# Editing a minibinder against Aquimarina dihydroorotase

The target is dihydroorotase from Aquimarina, possibly a single domain of it: MKKILIFALLSFFIAKGHGNTSNAQDPIEVGDILVIGKPSAQQYQHIHFPKTNFIIKKGGIPNYKSLIGERVIVTEVAQDKEGNRKITLKREDGRKFFNSISRVKINLEKALENKEVVLVR

The starting minibinder: SKMEALFDRIWNEELKNDEPEEYEVDPASHSENYRISFSNFERFYREVPGLDSYSDKETLDLFIAWFQSL

Co-folded model of the target and the binder:
């Protein structure tokens, strides 16, 4: 009972309209799940992954294509001055991107439009 | 060693980070990052023949491509 009530209260708080991401186009909220798709060019254009040199200097592995099909969780939503949403993502399974980076930011609208991320459905 | 000298040149001269933008870097982790990257480079160096014929920049490009094949 209390564990279910806690989850329901959390959902209730989220539904109170304190979510700064509820708009008619794409109602994305903290906790939502996306799947990483293919890059729209030679490299991802709308997911702000670090460059290969940075990844290597952090002891990481710049294996960008290994992320295709992997699930990620929205941890933060912000808007820029033009109204575009900047979303922060972490991996659903708790692993780091490239064995080195816990979170990345995306341009949500363009990433969805170009299928660099896909809503879980 | 020859491998260590090669990696040190790549680490110091070819792996320049122009701009750390949105990623925090723990200053205390620099030596650990070097050791992990060197360990990865050692595996690459053993697995990929013919590196003697490449420049340092070309070797870095091959090292990156090697990751993409994993």
């Amino acid at each position: 009972m209390k564990k279910i009530l806690i989850f329901a209260l959390l959902s209730f708080f989220i539904a109170k309209g304190h979510g700064n991401t509820s708009n008619a186009q794409d109602p994305i909220e903290v906790g939502d799940i996306l799947v990483i798709g293919k890059p729209s060019a030679q490299q991802y254009q709308h997911i702000h992954f670090p460059k290969t040199n940075f990844i290597i200097k952090k002891g990481g592995i710049p294996n960008y294509k290994s992320l295709i099909g992997e699930r990620v969780i929205v941890t933060e939503v912000a808007q820029d001055k033009e109204g575009n949403r900047k979303i922060t993502l972490k991996r659903e399974d708790g692993r780091k991107f490239f064995n080195s980076i816990s979170r990345v930011k995306i341009n949500l609208e363009k990433a969805l439009e170009n299928k660099e991320v896909v809503l879980v459905r | 060693s020859k491998m260590e000298a090669l990696f040190d040149r790549i680490w110091n001269e070819e792996l320049k980070n122009d701009e750390p933008e949105e990623y925090e870097v723990d200053p205390a982790s620099h030596s650990e990052n070097y050791r992990i990257s060197f360990s990865n480079f050692e595996r690459f160096y053993r697995e990929v023949p013919g590196l003697d014929s490449y420049s340092d920049k070309e070797t870095l490009d091959l090292f990156i491509a090697w990751f993409q094949s994993l």

All structures and binding effects here are computed predictions that only experiments could confirm.

## Round 1: Y23W and F67L

The binder's loop residue Tyr23 hydrogen-bonds to the backbone of target His48 and rests against Pro50, Phe54 and Ile101. Phe67, in binder helix 3, covers target Ile56, Ile61 and Pro62.

The predicted direction for binding is sharply downward. The variant cannot be placed reliably, so the starting design remains the current lead. Tryptophan is bulkier and lacks tyrosine's hydroxyl, which may spoil the fit at position 23.

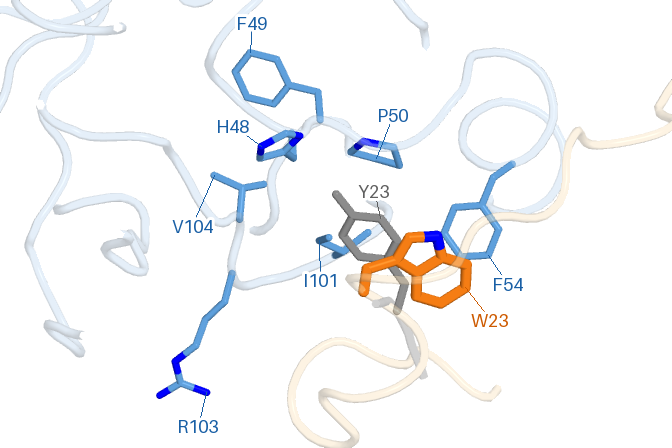
Y23W near target His48, Phe49, Pro50, Phe54 and Ile101, with the old side chain gray, the new one orange and target residues blue. Dashes in these pictures mark polar contacts in a single prediction; the description keeps to bonds found in a majority of the models.

## Round 2: N17P and N40L

In the binder's loop, Asn17 touches target Phe54, while Asn40 in helix 2 grazes target Gly59, Gly60 and Ile61.

Set against the current lead, this variant's predicted binding is judged far worse. No dependable complex emerges. Both edits remove a polar amide and proline also restricts the backbone, but the cause is unresolved.

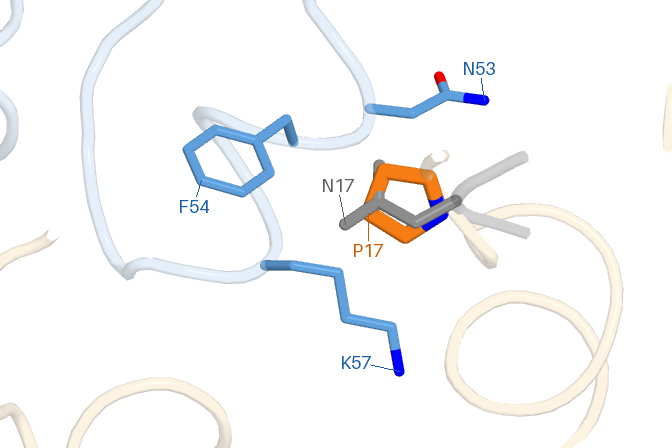
N17P beside target Asn53, Phe54 and Lys57.

## Round 3: L15A and N17Q

Binder Leu15 reaches from the loop to target Asn53, Ile56 and Lys57, and binder Asn17 meets Phe54 on the same target helix.

Once these edits are made, the binder is expected to grip far more loosely than the current lead. Its position on the target becomes uncertain. Alanine plausibly leaves a gap where leucine covered the helix, though the glutamine may contribute.

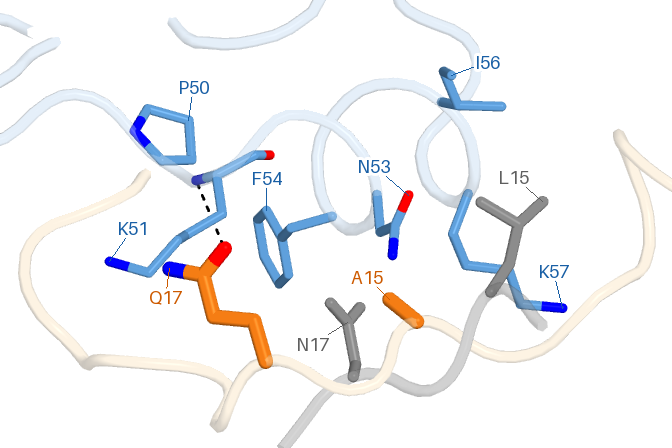
L15A and N17Q near target Asn53, Phe54, Ile56 and Lys57.

## Round 4: E22I and F67V

The binder's loop residue Glu22 lies against target Lys105, and its Phe67 sits on the target's hydrophobic patch of Ile56, Ile61 and Pro62.

Computed binding heads steeply downward, with no trustworthy placement. Valine may be too short to cover the patch, and isoleucine gives up a negative charge beside a lysine. Either could matter.

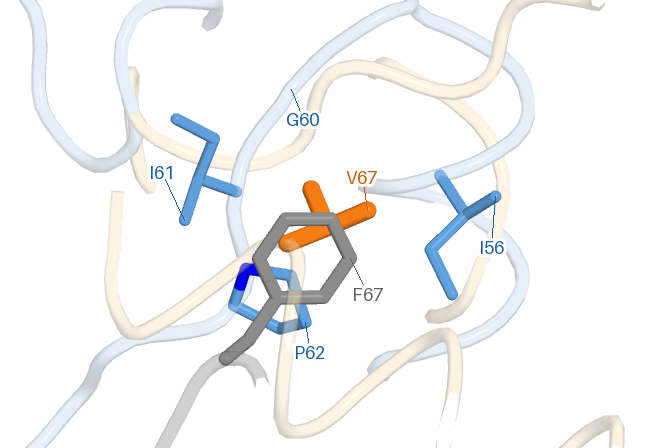
F67V laid onto the earlier design's pose, near target Ile56, Gly60, Ile61 and Pro62.

## Round 5: K16G and S39K

Lys16, in the binder's loop, only brushes target Asn53. Ser39, in binder helix 2, has no lasting target contact.

Compared with the current lead, the variant is predicted to bind better, and both edits carry forward. The backbone of Gly16 hydrogen-bonds to target Lys57, while Lys39 stays off the interface. Farther along the loop, binder Asp18 meets target Phe54, binder Glu24 pairs backbones with target Ser102, and binder Asp26 reaches target Lys96. Glycine's flexibility might help the loop settle, but neither edit is tested alone.

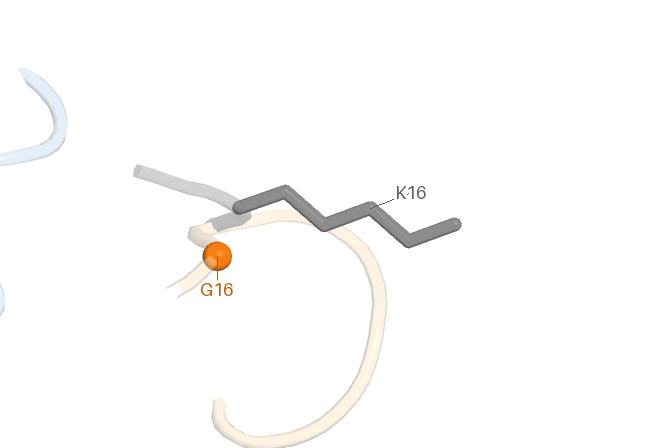
K16G, with no target residue near enough to draw.

## Round 6: L60Y and I64T

Both positions lie in binder helix 3. Leu60 skims target Asn53, and Ile64 presses against target Thr52 and Ile56.

With these edits, the modelled grip is looser than the current lead's. Tyr60 gains a hydrogen bond to target Asn53, but Thr64 keeps only target Thr52, and binder Asp18 leaves target Phe54. The new bond probably cannot repay the lost hydrophobic cover on target Ile56.

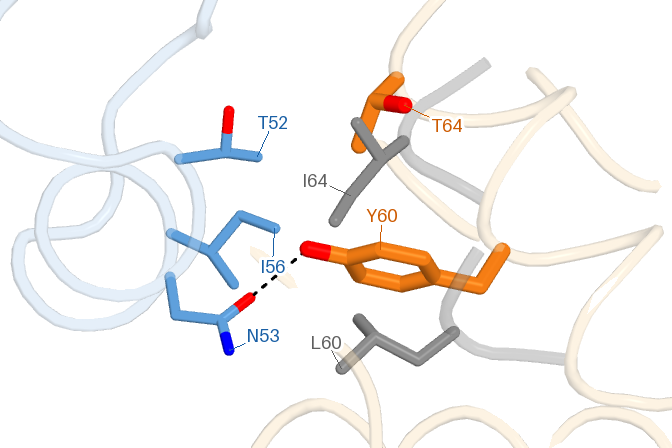
I64T and L60Y beside target Thr52, Asn53 and Ile56.

## Round 7: G16K and F67L

Binder Gly16, whose backbone bonds to target Lys57, returns to lysine. Binder Phe67 contacts target Ile56, Ile61 and Pro62.

Predicted binding moves upward, making this the current lead. Lys16 has no stable contact, but Leu67 keeps all of phenylalanine's partners, and binder Gln68 now touches target Pro62. Leucine may cover the patch while letting helix 3 sit more comfortably. Its acceptance here also makes Y23W the likelier culprit in round 1.

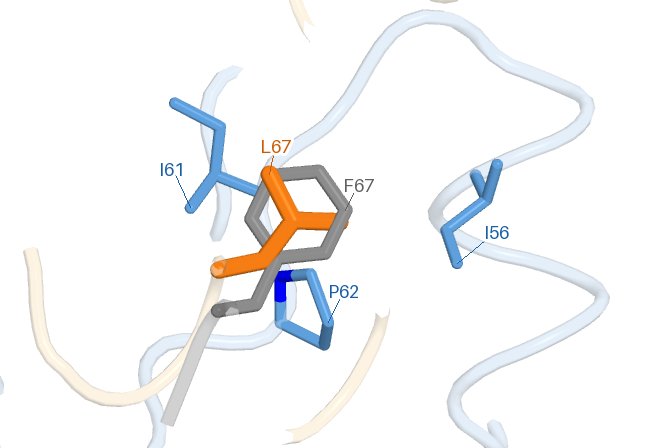
F67L against target Ile56, Ile61 and Pro62.

## Round 8: D8E and N17P

In the current lead, neither Asp8 in helix 1 nor Asn17 in the loop consistently touches the target.

Weighed against that lead, the variant's computed binding is about equivalent, and the edits are not kept. Neither new residue engages the target. Binder Asn33 gains a hydrogen bond to the backbone of target Lys57, while binder Tyr23 loses its hold on target His48 and Phe49. These changes may roughly cancel.

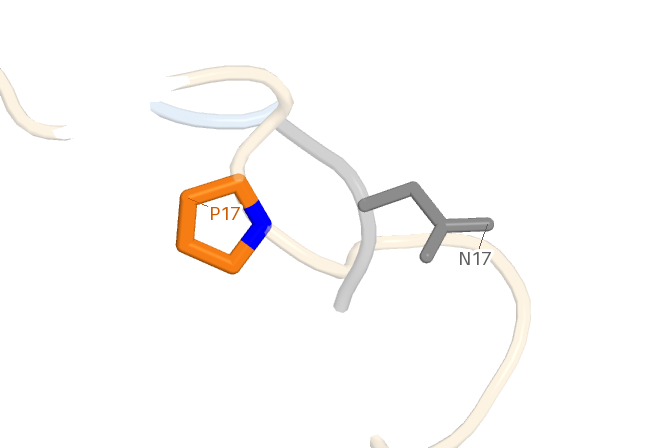
N17P with the old binder laid onto the new pose and no target residue within drawing range.

## Round 9: N17P and I36F

Binder Asn17 has no regular partner, while Ile36 in helix 2 lies over target Gly59.

After these edits, the binder is predicted to hold far more loosely than the current lead. It shifts on the target: Phe36 and binder Trp11 meet target Ile56, and Pro17 grazes target Asn53. Binder Asn33, Ser37 and Ile64 lose their links to target Lys58, Ile56 and Thr52, respectively. Since proline was tolerated in round 8, the combination of a stiffer loop and a bulkier ring may be the problem.

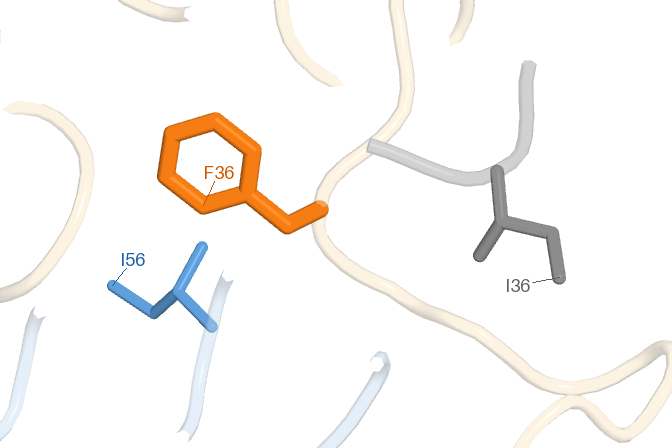
I36F near target Ile56, with the old binder laid onto the new pose.

## Round 10: L15T and N33E

Binder Leu15 spans target Asn53, Ile56 and Lys57. Asn33, in binder helix 2, leans on target Lys58.

The direction of modelled binding is strongly downward. Glu33 forms a salt bridge with target Lys58, but Thr15 keeps only a faint touch on target Lys57, and binder Tyr23 loses its bond to target His48. As in round 3, shrinking Leu15 looks costly, apparently outweighing the salt bridge and other new contacts.

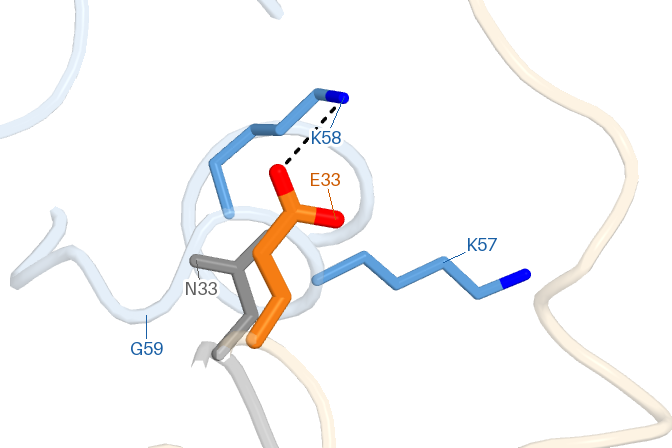
N33E beside target Lys57, Lys58 and Gly59.

## Round 11: E14S and S37I

Glu14, in binder helix 1, just reaches target Asn53. Ser37, in binder helix 2, hydrogen-bonds to the backbone of target Ile56.

Next to the current lead, this variant is judged far worse in predicted binding. Ser14 makes a backbone hydrogen bond to target Asn53, and Ile37 touches target Ile56 and Gly59, but its side chain cannot hydrogen-bond. Binder Trp11 and Tyr23 also lose bonds to target Lys57 and Phe49, respectively. Giving up these polar anchors is a likely cause.

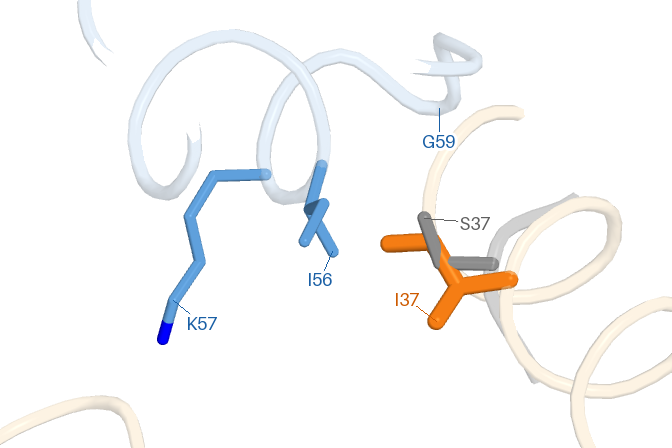
S37I near target Ile56, Lys57 and Gly59.

## Round 12: P20L and L67K

The binder's loop residue Pro20 lightly touches target Phe54, and its Leu67 covers target Ile56, Ile61 and Pro62.

Once both are replaced, the expected grip is much weaker than the current lead's. No credible bound arrangement is found. Burying a charge on the hydrophobic patch is probably unfavorable, and removing proline may also loosen the loop.

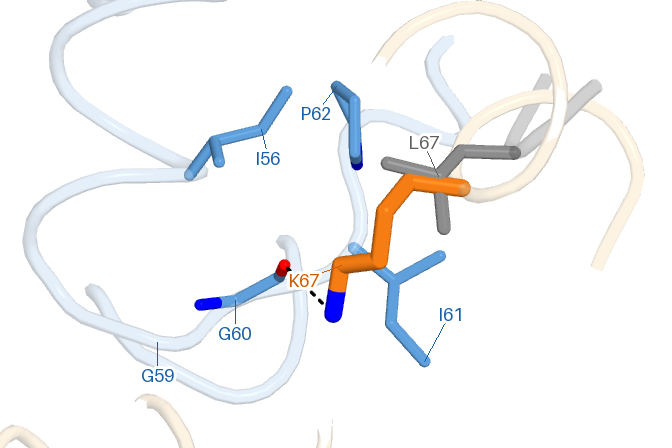
L67K near target Ile56, Gly59, Gly60, Ile61 and Pro62.

## Round 13: E24D and S37E

Binder Glu24 pairs backbones with target Ser102 and forms a salt bridge with target Arg103. Binder Ser37 bonds to the backbone of target Ile56.

Predicted binding shows essentially no movement, so the current lead stays. Asp24 preserves both interactions. Glu37 lies along target Ile56 and Gly59 and bonds to the backbone of Gly60 instead. Binder Glu21 gains a salt bridge with target Lys58, while binder Tyr23 loses its bond to target Phe49. Unlike isoleucine, glutamate at 37 supplies a replacement hydrogen bond, which may explain the tolerance.

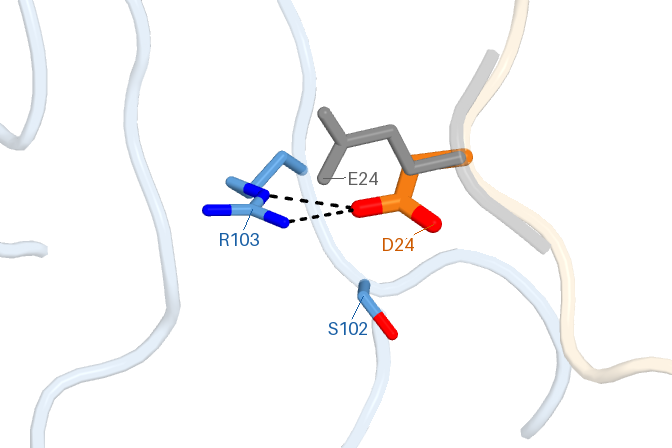
E24D beside target Ser102 and Arg103.

## Round 14: F63V and L67R

In binder helix 3, Phe63 now only skims target Ile56, while Leu67 rests on target Ile56, Ile61 and Pro62.

Assessed against the current lead, the variant has far worse computed binding and no reliable placement. A positive charge at 67 again seems ill suited to the patch, although losing the ring at 63 could also disturb the binder's fold.

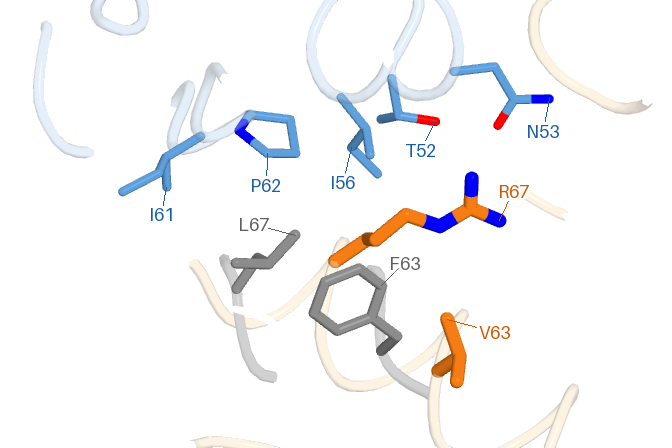
L67R and F63V laid onto the earlier design's pose, near target Thr52, Asn53, Ile56, Ile61 and Pro62.

## Round 15: I36F and E42Q

Both sites belong to binder helix 2. Ile36 covers target Gly59, and Glu42 has no persistent target contact.

With both edits in place, the binder is predicted to grip more tightly, and it becomes the current lead. Phe36 stays over target Gly59, and Gln42 remains off the interface. Binder Glu21 forms a salt bridge with target Lys58, and binder Asn40 and Leu70 reach target Ile61.

Glycine leaves backbone exposed, which may suit a flat ring. However, I36F fared poorly alongside N17P, so its effect seems to depend on context, and E42Q may share the credit.

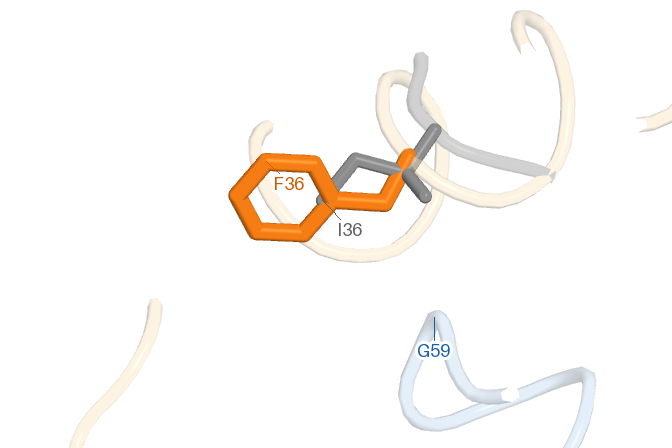
I36F over target Gly59.

## Round 16: Y23N and F63M

Binder Tyr23 bonds to the backbones of target His48 and Phe49 and nestles among Phe49, Pro50, Phe54 and Ile101. Binder Phe63 grazes target Ile56.

The computed trend in binding is sharply downward. Neither new residue holds the target, and the binder shifts. Its Glu19 leaves target Pro50 and Lys51, and its Glu24 loses the backbone bond to target Ser102. Asparagine is probably too small to replace a ring that anchors the loop.

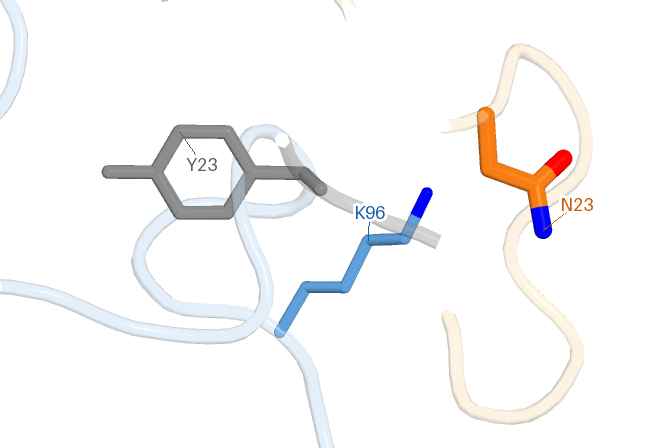
Y23N with target Lys96, the old binder laid onto the new pose.

## Round 17: E24V and F63I

Binder Glu24 touches target Ser102 and Arg103, with a backbone bond to the first and a salt bridge to the second. Binder Phe63 has marginal contact with target Ile56.

Relative to the current lead, predicted binding is judged far worse. Val24 keeps only the backbone bond, and Ile63 has no steady partner. Binder Val25 meets target Lys58, but binder Glu21 loses its salt bridge there, and binder Leu70 leaves target Ile61. Aspartate's earlier tolerance suggests that charge matters at 24, though replacing Phe63 may hurt too.

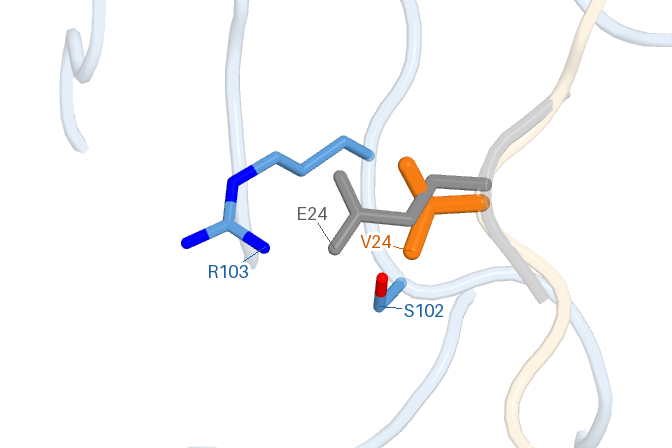
E24V beside target Ser102 and Arg103.

## Round 18: N17P and D26E

In the current lead's loop, Asn17 touches target Phe54, and Asp26 forms a salt bridge with target Lys96.

Once edited, the binder is expected to hold the target far more loosely, and its bound position is uncertain. Glutamate keeps the charge but may overshoot, while proline may distort the loop. Without reliable contacts, neither explanation can be checked.

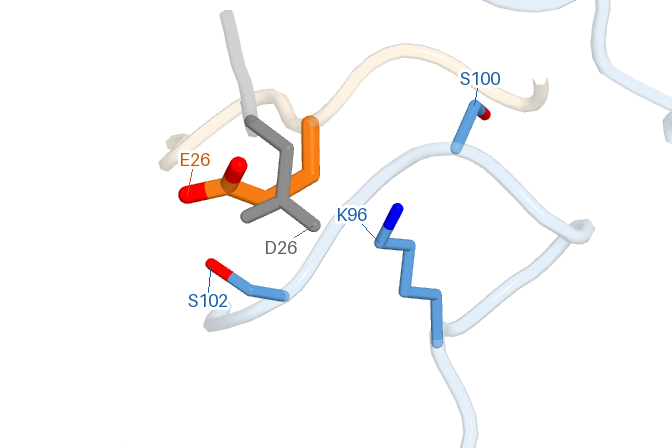
D26E near target Lys96, Ser100 and Ser102.

## Round 19: N40V and I64Q

Binder Asn40 contacts target Ile61, and binder Ile64 sits against target Thr52 and Ile56.

Predicted binding points downward, and the edits are dropped. Gln64 hydrogen-bonds to target Thr52 and Asn53 but leaves Ile56, while Val40 loses target Ile61. Despite some gains elsewhere, binder Glu21, Leu67 and Gln68 lose their links to target Lys58, Ile61 and Pro62, respectively. As in round 6, a polar residue at 64 seems a poor trade for isoleucine.

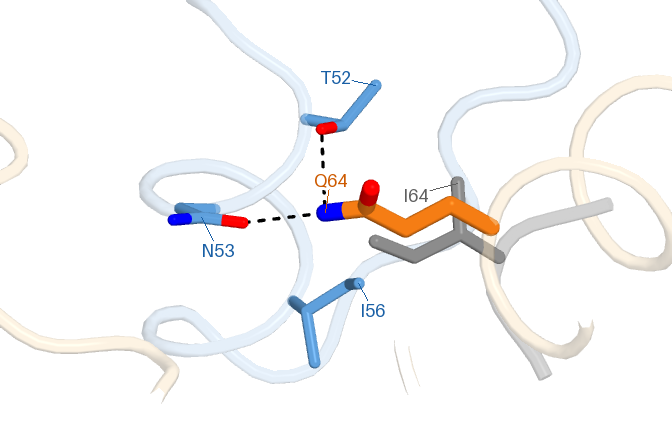
I64Q beside target Thr52, Asn53 and Ile56.

## The final design: I36F, S39K, E42Q and F67L

The best design overall comes from round 15. It is predicted to bind far better than the start, with a confidently modelled interface.

Its sequence: SKMEALFDRIWNEELKNDEPEEYEVDPASHSENYRFSFKNFQRFYREVPGLDSYSDKETLDLFIAWLQSL

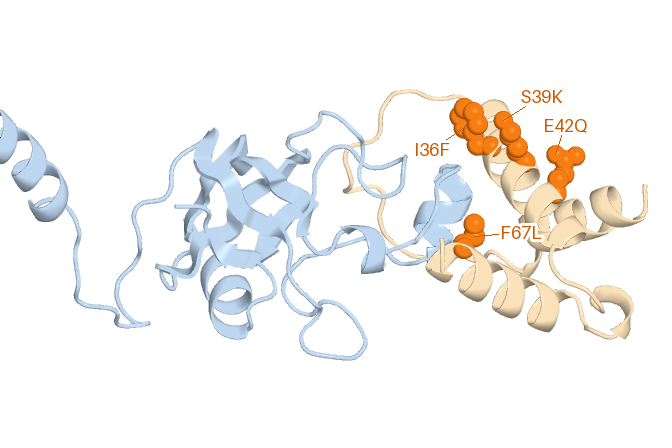
The final complex, with the target pale blue, the binder pale orange and side chains that differ from the start as orange spheres.

## What this target wants from a binder

Because edits came in pairs, preferences at single positions are inferences. The predictions favor hydrophobic cover around target Ile56, Ile61 and Pro62, supplied by binder Leu15, Ile64 and Leu67. Phenylalanine at binder position 36 can cover target Gly59 in a suitable background, and position 37 appears to need a side chain that hydrogen-bonds to the target backbone, as serine and glutamate do.

In the binder's loop, they favor Tyr23, which combines a ring against target Pro50, Phe54 and Ile101 with hydrogen bonds to the nearby backbone. Acidic residues at binder positions 21, 24 and 26 complement target Lys58, Arg103 and Lys96. Either acid seems acceptable at 24, while aspartate is the safer choice at 26.

The predictions discourage smaller residues at binder position 15, polar ones at 64, valine or a positive charge at 67, and replacing Tyr23. Proline at 17 is risky, and every variant lacking Phe63 fares far worse, although that residue's slight target contact does not explain why. Overall, they favor keeping the hydrophobic anchors and bonds to the target backbone over trading them for a new polar contact.